# Reading the interface between a minibinder and a yeast glutaredoxin

The target is a glutaredoxin domain-containing protein from the budding yeast order Saccharomycetales.

Target sequence: MVSAQTTEKVKQLIKTKPVFIASKTYCPYCSATKKTIEQITKEAYVLELDEEADGAEIQEALLELTGQRTVPNVFIGGQHIGGNSDVQVLKSQDKLEEKIKAVL

Starting binder, 75 residues: SLIDQYEEMITPEDFVRMLRIVLRAARQEGEPRAAAAAQSLLADDPRGISPRRRREFFRLLREEVSEEWFWRHIA

Computed backbone of the complex, before any changes:
């Protein structure tokens, strides 16, 4: 059961951070996503769940809100993008930069 | 498999970070062999862990935990 406080915390991150990435420091797919987005902006908010005391609860909140448990879990302008494969698809379609720049 | 993907892609530095998470999760979830293996690697000089010891750890991990366990607690 995820607390209301944690759910609200996650909703505020999604709402207020133009680019929000839920991540784990050791996850290779997270590293790939961060590298791709860094090519476009240095302003992404990266939350490393393995370094947060409430990281497991945050991950459960993200699952409840989006249907996705896995990291990386990416949001741009409050829109749920998905994981690394979804980010790479947007990049291959030349849409990733446009979407990020629109919300910075 | 997700365990295979991690073994293939993880850097030595990130492997050490993952070991700490595996140790904590394995202790909490009653996986004593996985916990002991992670602890043994961390107790030595974790920055000097050979590729052979890393491969042996992933082999042990596949034997001791399910893909679902790895997905739930590590990935």
């Amino acid at each position: 059961m995820v607390s209301a406080q944690t759910t609200e915390k996650v909703k505020q991150l999604i709402k207020t951070k133009p680019v929000f990435i839920a991540s784990k420091t050791y996850c290779p797919y997270c590293s790939a996503t961060k590298k791709t987005i860094e090519q476009i902006t240095k302003e992404a908010y990266v939350l490393e769940l393995d370094e947060e005391a409430d990281g497991a609860e945050i991950q459960e909140a993200l699952l409840e809100l989006t249907g996705q448990r896995t990291v990386p879990n990416v949001f741009i302008g409050g829109q749920h993008i998905g994981g690394n494969s979804d980010v790479q698809v947007l990049k291959s379609q030349d849409k990733l930069e446009e979407k990020i720049k629109a919300v910075l | 498999s997700l365990i295979d993907q991690y073994e293939e892609m993880i850097t030595p530095e990130d492997f050490v970070r993952m070991l700490r998470i595996v140790l904590r999760a394995a202790r909490q979830e009653g996986e004593p062999r996985a916990a002991a293996a992670a602890q043994s690697l961390l107790a030595d000089d974790p920055r000097g862990i050979s590729p052979r010891r890393r491969r042996e750890f992933f082999r042990l991990l596949r034997e001791e935990v399910s893909e679902e366990w790895f997905w739930r607690h590590i990935a």

The site centers on a target loop, Lys24, Thr25, Tyr26 and Cys27, and the following helix, which carries Pro28, Tyr29 and Ser31. Around these lie the target's helical Asp50, Glu51 and Gln59 and another loop with Arg69, Thr70 and Val71. All structures and outcomes here are computed predictions, and real binding may differ.

At the start, the binder's first helix lays Gln5, Tyr6 and Met9 along the target stretch from Tyr26 to Tyr29. Its second helix brings Asp14, Arg17, Met18 and Ile21 against target Tyr26. Its fifth helix and tail reach the same tyrosine, along with target Lys24, Arg69 and Thr70. Each design below is made from the running best, initially this starting binder.

## Around the target's Tyr26 and Pro28

For the binder carrying M9G/I74E, predicted association with the target is strongly disfavored relative to the running best. Binder Met9 normally rests on target Pro28 and Tyr29, while binder Ile74 lies against target Tyr26 and hydrogen-bonds to it through the backbone. The edited binder cannot be placed reliably. Glycine removes a side chain and glutamate puts charge in a nonpolar contact, so either could be responsible.

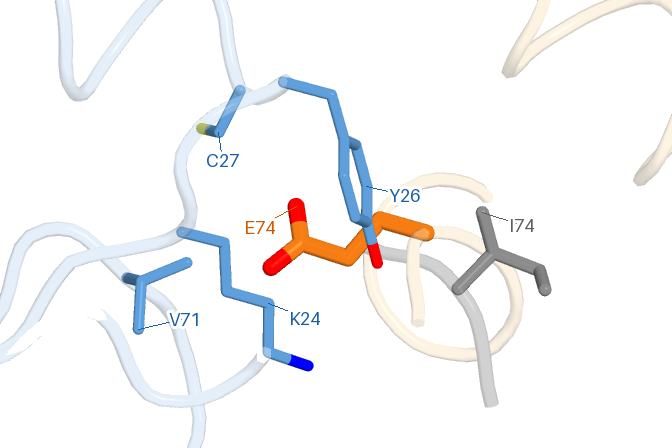
I74E is shown with target Lys24, Tyr26, Cys27 and Val71, with the old side chain gray, the new one orange and the target's residues blue. Each close-up shows one of several predicted models, with close polar atoms joined by dashes; the description keeps to bonds found in a majority of the models.

Per the model, Y6I probably impairs recognition of the target severely. Binder Tyr6 spans target Tyr26, Cys27 and Pro28, and with isoleucine there is no dependable bound structure. A short, branched side chain presumably cannot cover what the broad ring does.

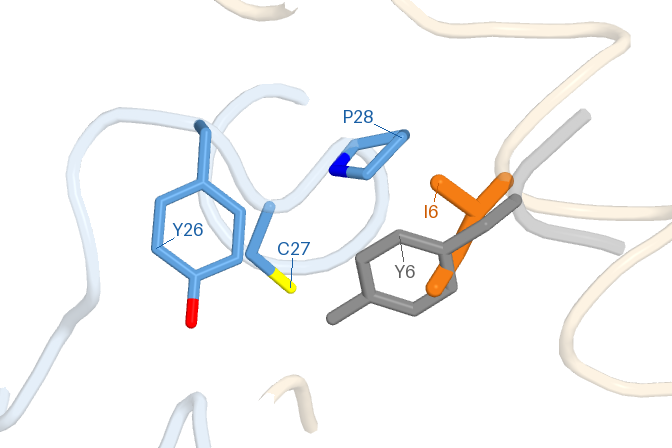
Y6I is shown beside target Tyr26, Cys27 and Pro28.

Under Y6Q, predicted affinity goes down sharply. The binder again has no well-defined position on the target. Since neither a nonpolar nor a polar replacement serves, the aromatic shape of binder Tyr6 is likely what suits this patch.

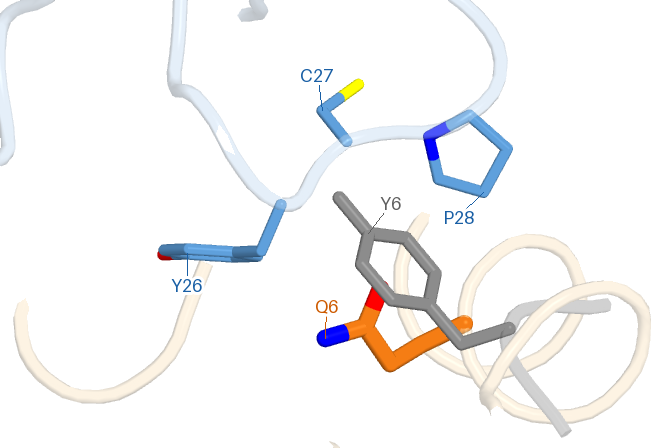
Y6Q is shown beside target Tyr26, Cys27 and Pro28.

Versus the running best, I74Q is predicted to bind far worse. Where binder Ile74 sits against target Tyr26, glutamine yields no trustworthy complex. Glutamine has the same backbone atoms available for hydrogen bonding, which points to the lost nonpolar side chain as the cause.

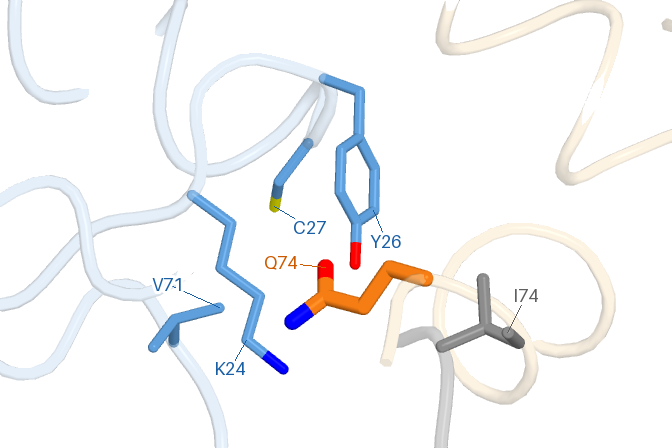
I74Q appears with target Lys24, Tyr26, Cys27 and Val71.

Should I10F be adopted, the target is expected to be held much more weakly. Binder Ile10, in the loop after the first helix, only grazes target Tyr26 and Pro28, yet phenylalanine leaves the whole binding arrangement uncertain. A light contact need not mean spare room: the ring may crowd the interface or distort the loop.

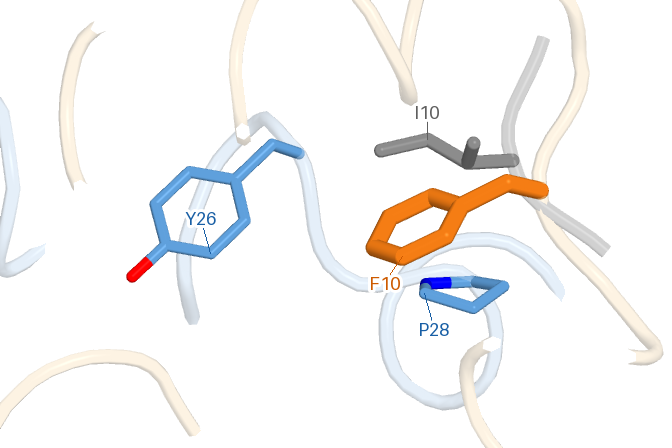
I10F appears with target Tyr26 and Pro28.

## The helices facing the target's Tyr26 to Ser31

With I21S, computed association is strongly favored, and this design becomes the running best. Both isoleucine and serine at this second-helix position touch target Tyr26, so the contacts alone do not explain the gain. One possibility is that the smaller, more polar side chain lets the tyrosine settle more comfortably among its binder neighbors.

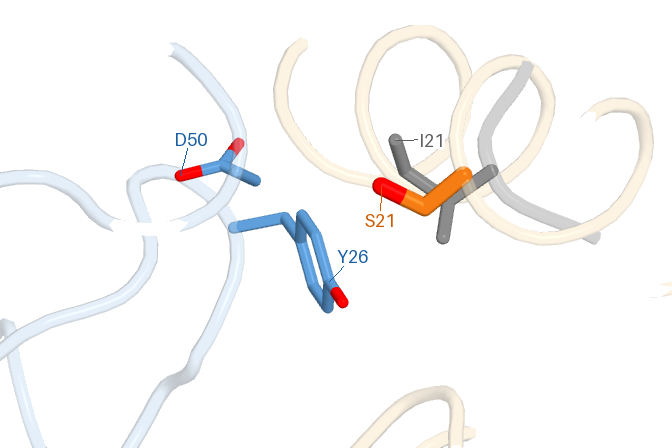
I21S is drawn with target Tyr26 and Asp50.

The model suggests that M9I impairs recognition, so Met9 stays. Isoleucine still meets target Pro28 and Tyr29, and binder Arg72 even gains contact with target Arg69. Isoleucine branches right beside the backbone, however, and may fit this helical position less well than flexible methionine.

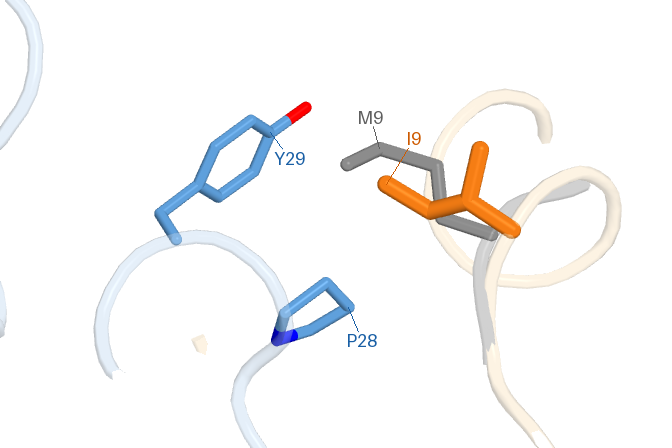
M9I is drawn with target Pro28 and Tyr29.

Under D14V, modelled affinity goes down. Valine keeps the contact that binder Asp14 makes with target Tyr26, and binder Arg17 gains a salt bridge to target Glu51, but the design still loses ground. The position may prefer a polar side chain, or valine's branching may sit poorly in the second helix.

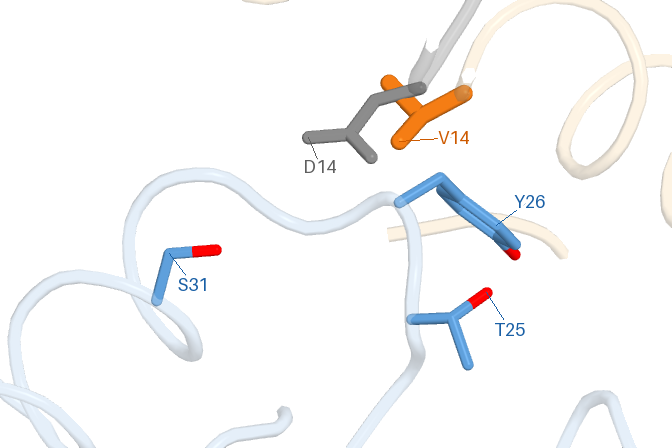
D14V is seen near target Thr25, Tyr26 and Ser31.

Compared with the running best, I74D is expected to bind far worse. The fit of binder Ile74 against target Tyr26 gives way to a complex too uncertain to interpret. Aspartate is short and charged, and its result, like glutamine's, suggests that this side of the tyrosine needs a hydrophobic partner.

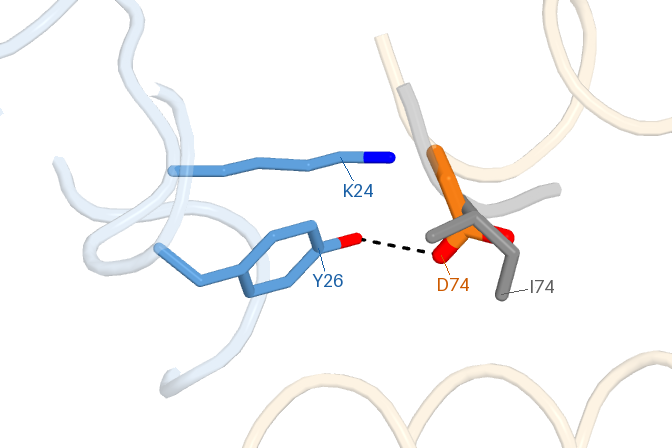
I74D is seen near target Lys24 and Tyr26.

With D14Q in place, the target is predicted to be held more tightly, and the edit joins I21S in the running best. Glutamine preserves the contact with target Tyr26 and adds a hydrogen bond to target Ser31, while binder Ile10 settles onto target Pro28. Being one carbon longer than aspartate probably lets it reach the serine, with an amide that valine lacks.

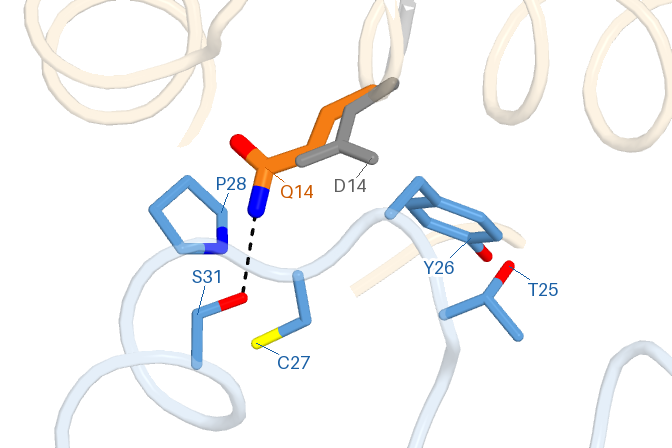
D14Q is shown among target Thr25, Tyr26, Cys27, Pro28 and Ser31.

## The charged flanks at the target's Arg69 and Glu51

For the binder carrying W71E, predicted association is on par with the running best, and the edit is not kept. Binder Trp71, in the fifth helix, leans on target Arg69 and Thr70. Glutamate retains only Thr70, and the backbone hydrogen bond from binder Arg72 to target Arg69 disappears. These lost contacts seem to contribute little, and placing an acid near the arginine produces no salt bridge.

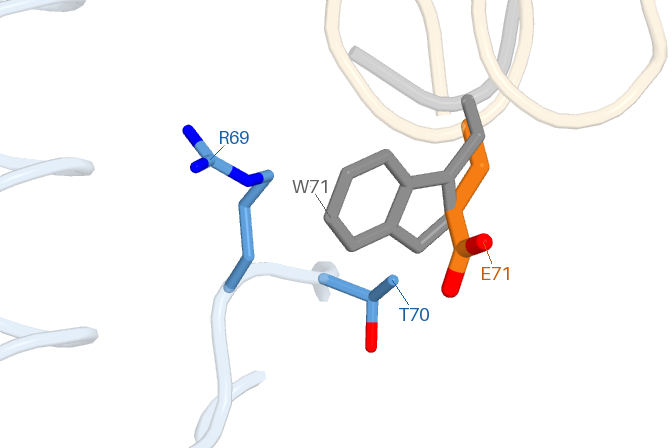
W71E is shown next to target Arg69 and Thr70.

Per the model, R17H probably weakens recognition. In the running best, binder Arg17 lies along target Thr25 and Tyr26 and forms a salt bridge with target Glu51. Histidine keeps only the tyrosine, and binder Ile10 slips off target Pro28. Shorter and mostly uncharged, histidine appears unable to stand in for arginine's long, positive side chain.

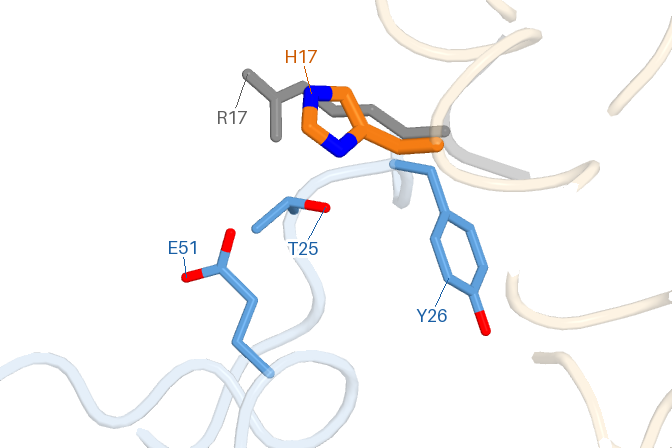
R17H appears with target Thr25, Tyr26 and Glu51.

## The binder's first loop and second helix

Under I10W/R17N, computed affinity falls steeply. The edits replace the binder isoleucine touching target Pro28 and the arginine paired with target Glu51, and no reliable complex emerges. Added bulk and lost charge are both plausible causes, which this design cannot separate.

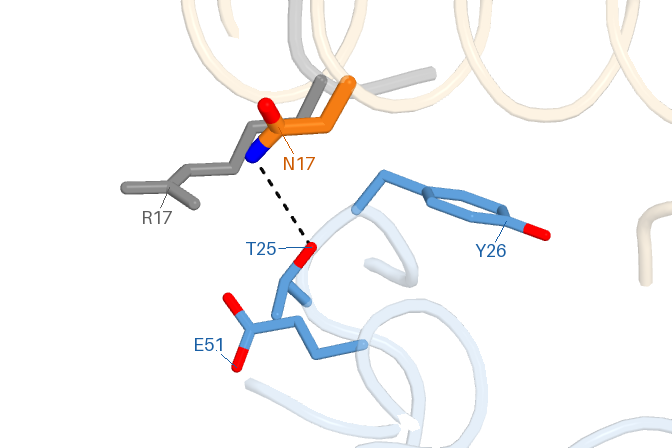
R17N appears with target Thr25, Tyr26 and Glu51.

Versus the running best, I10W alone is predicted to bind far worse, so it is enough for a large loss even with Arg17 intact. Tryptophan touches target Tyr26 as well as Pro28 and hydrogen-bonds to the tyrosine's backbone. Meanwhile, binder Tyr6 loses target Cys27, and binder Trp71 loses target Thr70. Together with I10F, this suggests that a large ring here disturbs the wider fit, whatever contacts it makes locally.

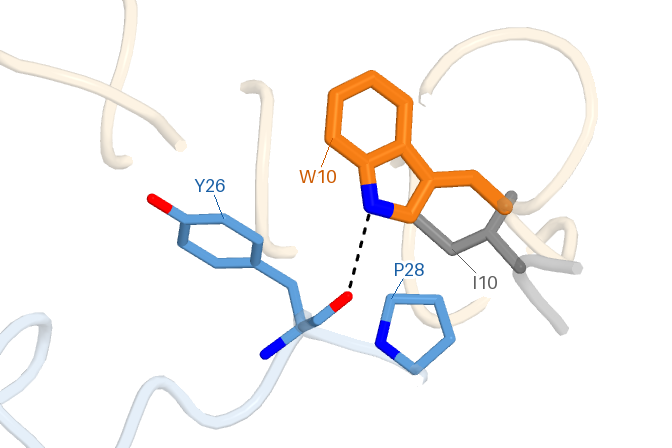
I10W is drawn beside target Tyr26 and Pro28.

Should Q14I be adopted, the predicted hold on the target becomes much weaker. Isoleucine still touches target Tyr26, but the hydrogen bond to target Ser31 is gone, as is the contact between binder Ile10 and target Pro28. As with valine, a nonpolar side chain branched near the backbone seems ill suited to binder position 14.

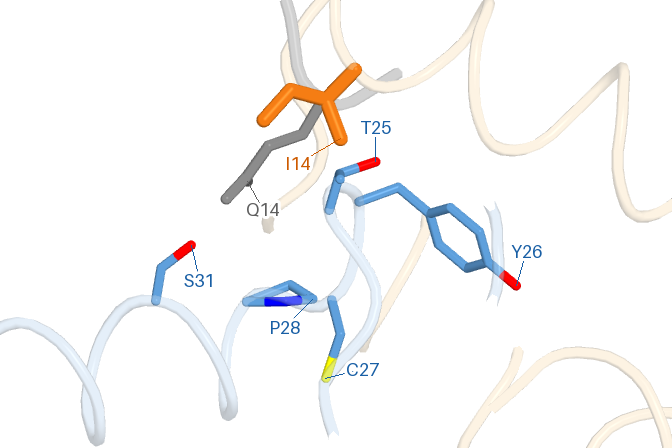
Q14I is drawn among target Thr25, Tyr26, Cys27, Pro28 and Ser31.

## The edges at the target's Tyr29 and Arg69 to Val71

For the binder carrying M9L/W71I, modelled association is favored over the running best, and both edits are carried forward. Leucine takes over methionine's contacts with target Pro28 and Tyr29, while isoleucine only brushes target Arg69 and Thr70, where tryptophan rests. Binder Gln5 gains packing against target Tyr29. The backbone of binder Ala75 trades its hydrogen bond to target Lys24 for one to the backbone of target Val71, and binder Arg72 loses its backbone bond to target Arg69.

Leucine suits helices well, and a smaller residue at binder position 71 may let the tail shift. Neither edit is tested alone, so the credit belongs to the pair.

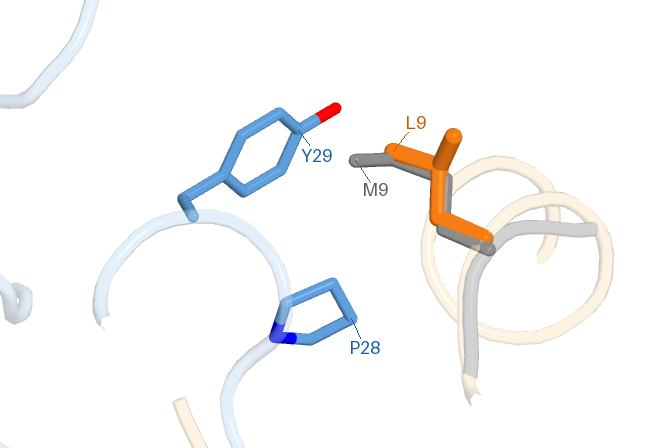
M9L is shown against target Pro28 and Tyr29.

According to the model, Q5R probably leaves recognition intact, and the running best keeps Gln5. Glutamine both touches and hydrogen-bonds to target Tyr29, whereas arginine only touches it. That hydrogen bond therefore seems dispensable, at least when a long side chain still lies against the ring.

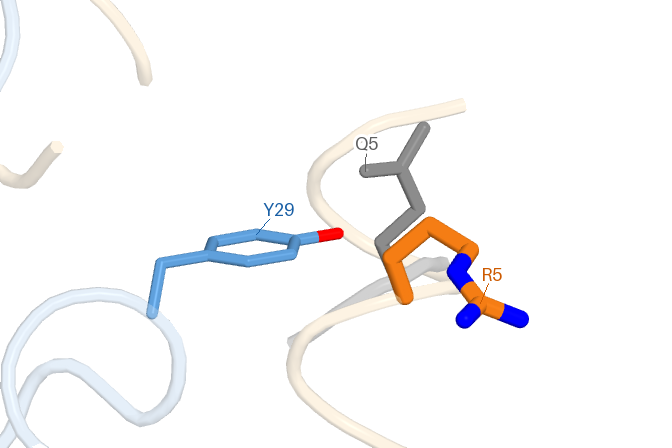
Q5R is shown against target Tyr29.

## The whole interface

The best design overall carries M9L/D14Q/I21S/W71I. Its interface is modelled with confidence, and it is predicted to bind far better than the start.

Final sequence: SLIDQYEELITPEQFVRMLRSVLRAARQEGEPRAAAAAQSLLADDPRGISPRRRREFFRLLREEVSEEWFIRHIA

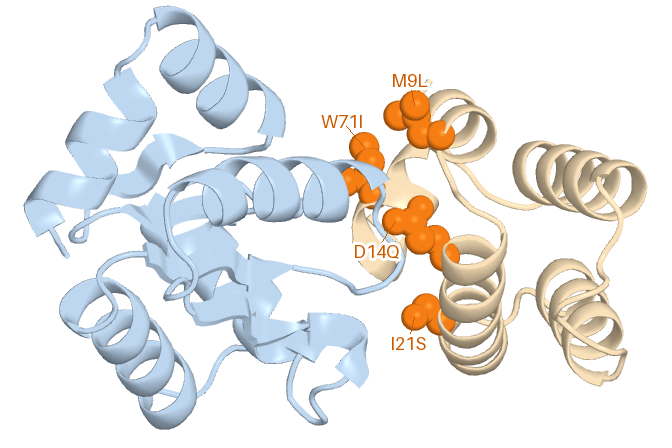
The final complex is shown with the target pale blue, the binder pale orange and the side chains that differ from the start as orange spheres.

The predictions favor a binder that surrounds target Tyr26 and covers the neighboring Pro28 and Tyr29. On the binder, that means aromatic Tyr6 and hydrophobic Ile74, with a small serine at position 21 and a modestly sized isoleucine at 10. Binder Met18 also touches the central tyrosine but is never varied. Around this core, the preferred side chains are long and polar: binder Gln14 reaches target Ser31, and binder Arg17 pairs with target Glu51. Leucine at binder position 9 is favored in combination with isoleucine at 71, while positions 5 and 71 appear comparatively tolerant.

The same predictions argue against removing the ring at binder position 6, placing polar or acidic residues at 74, or putting large aromatics at 10. They also disfavor isoleucine at 9 or 21, valine or isoleucine at 14, and histidine in place of the arginine at 17.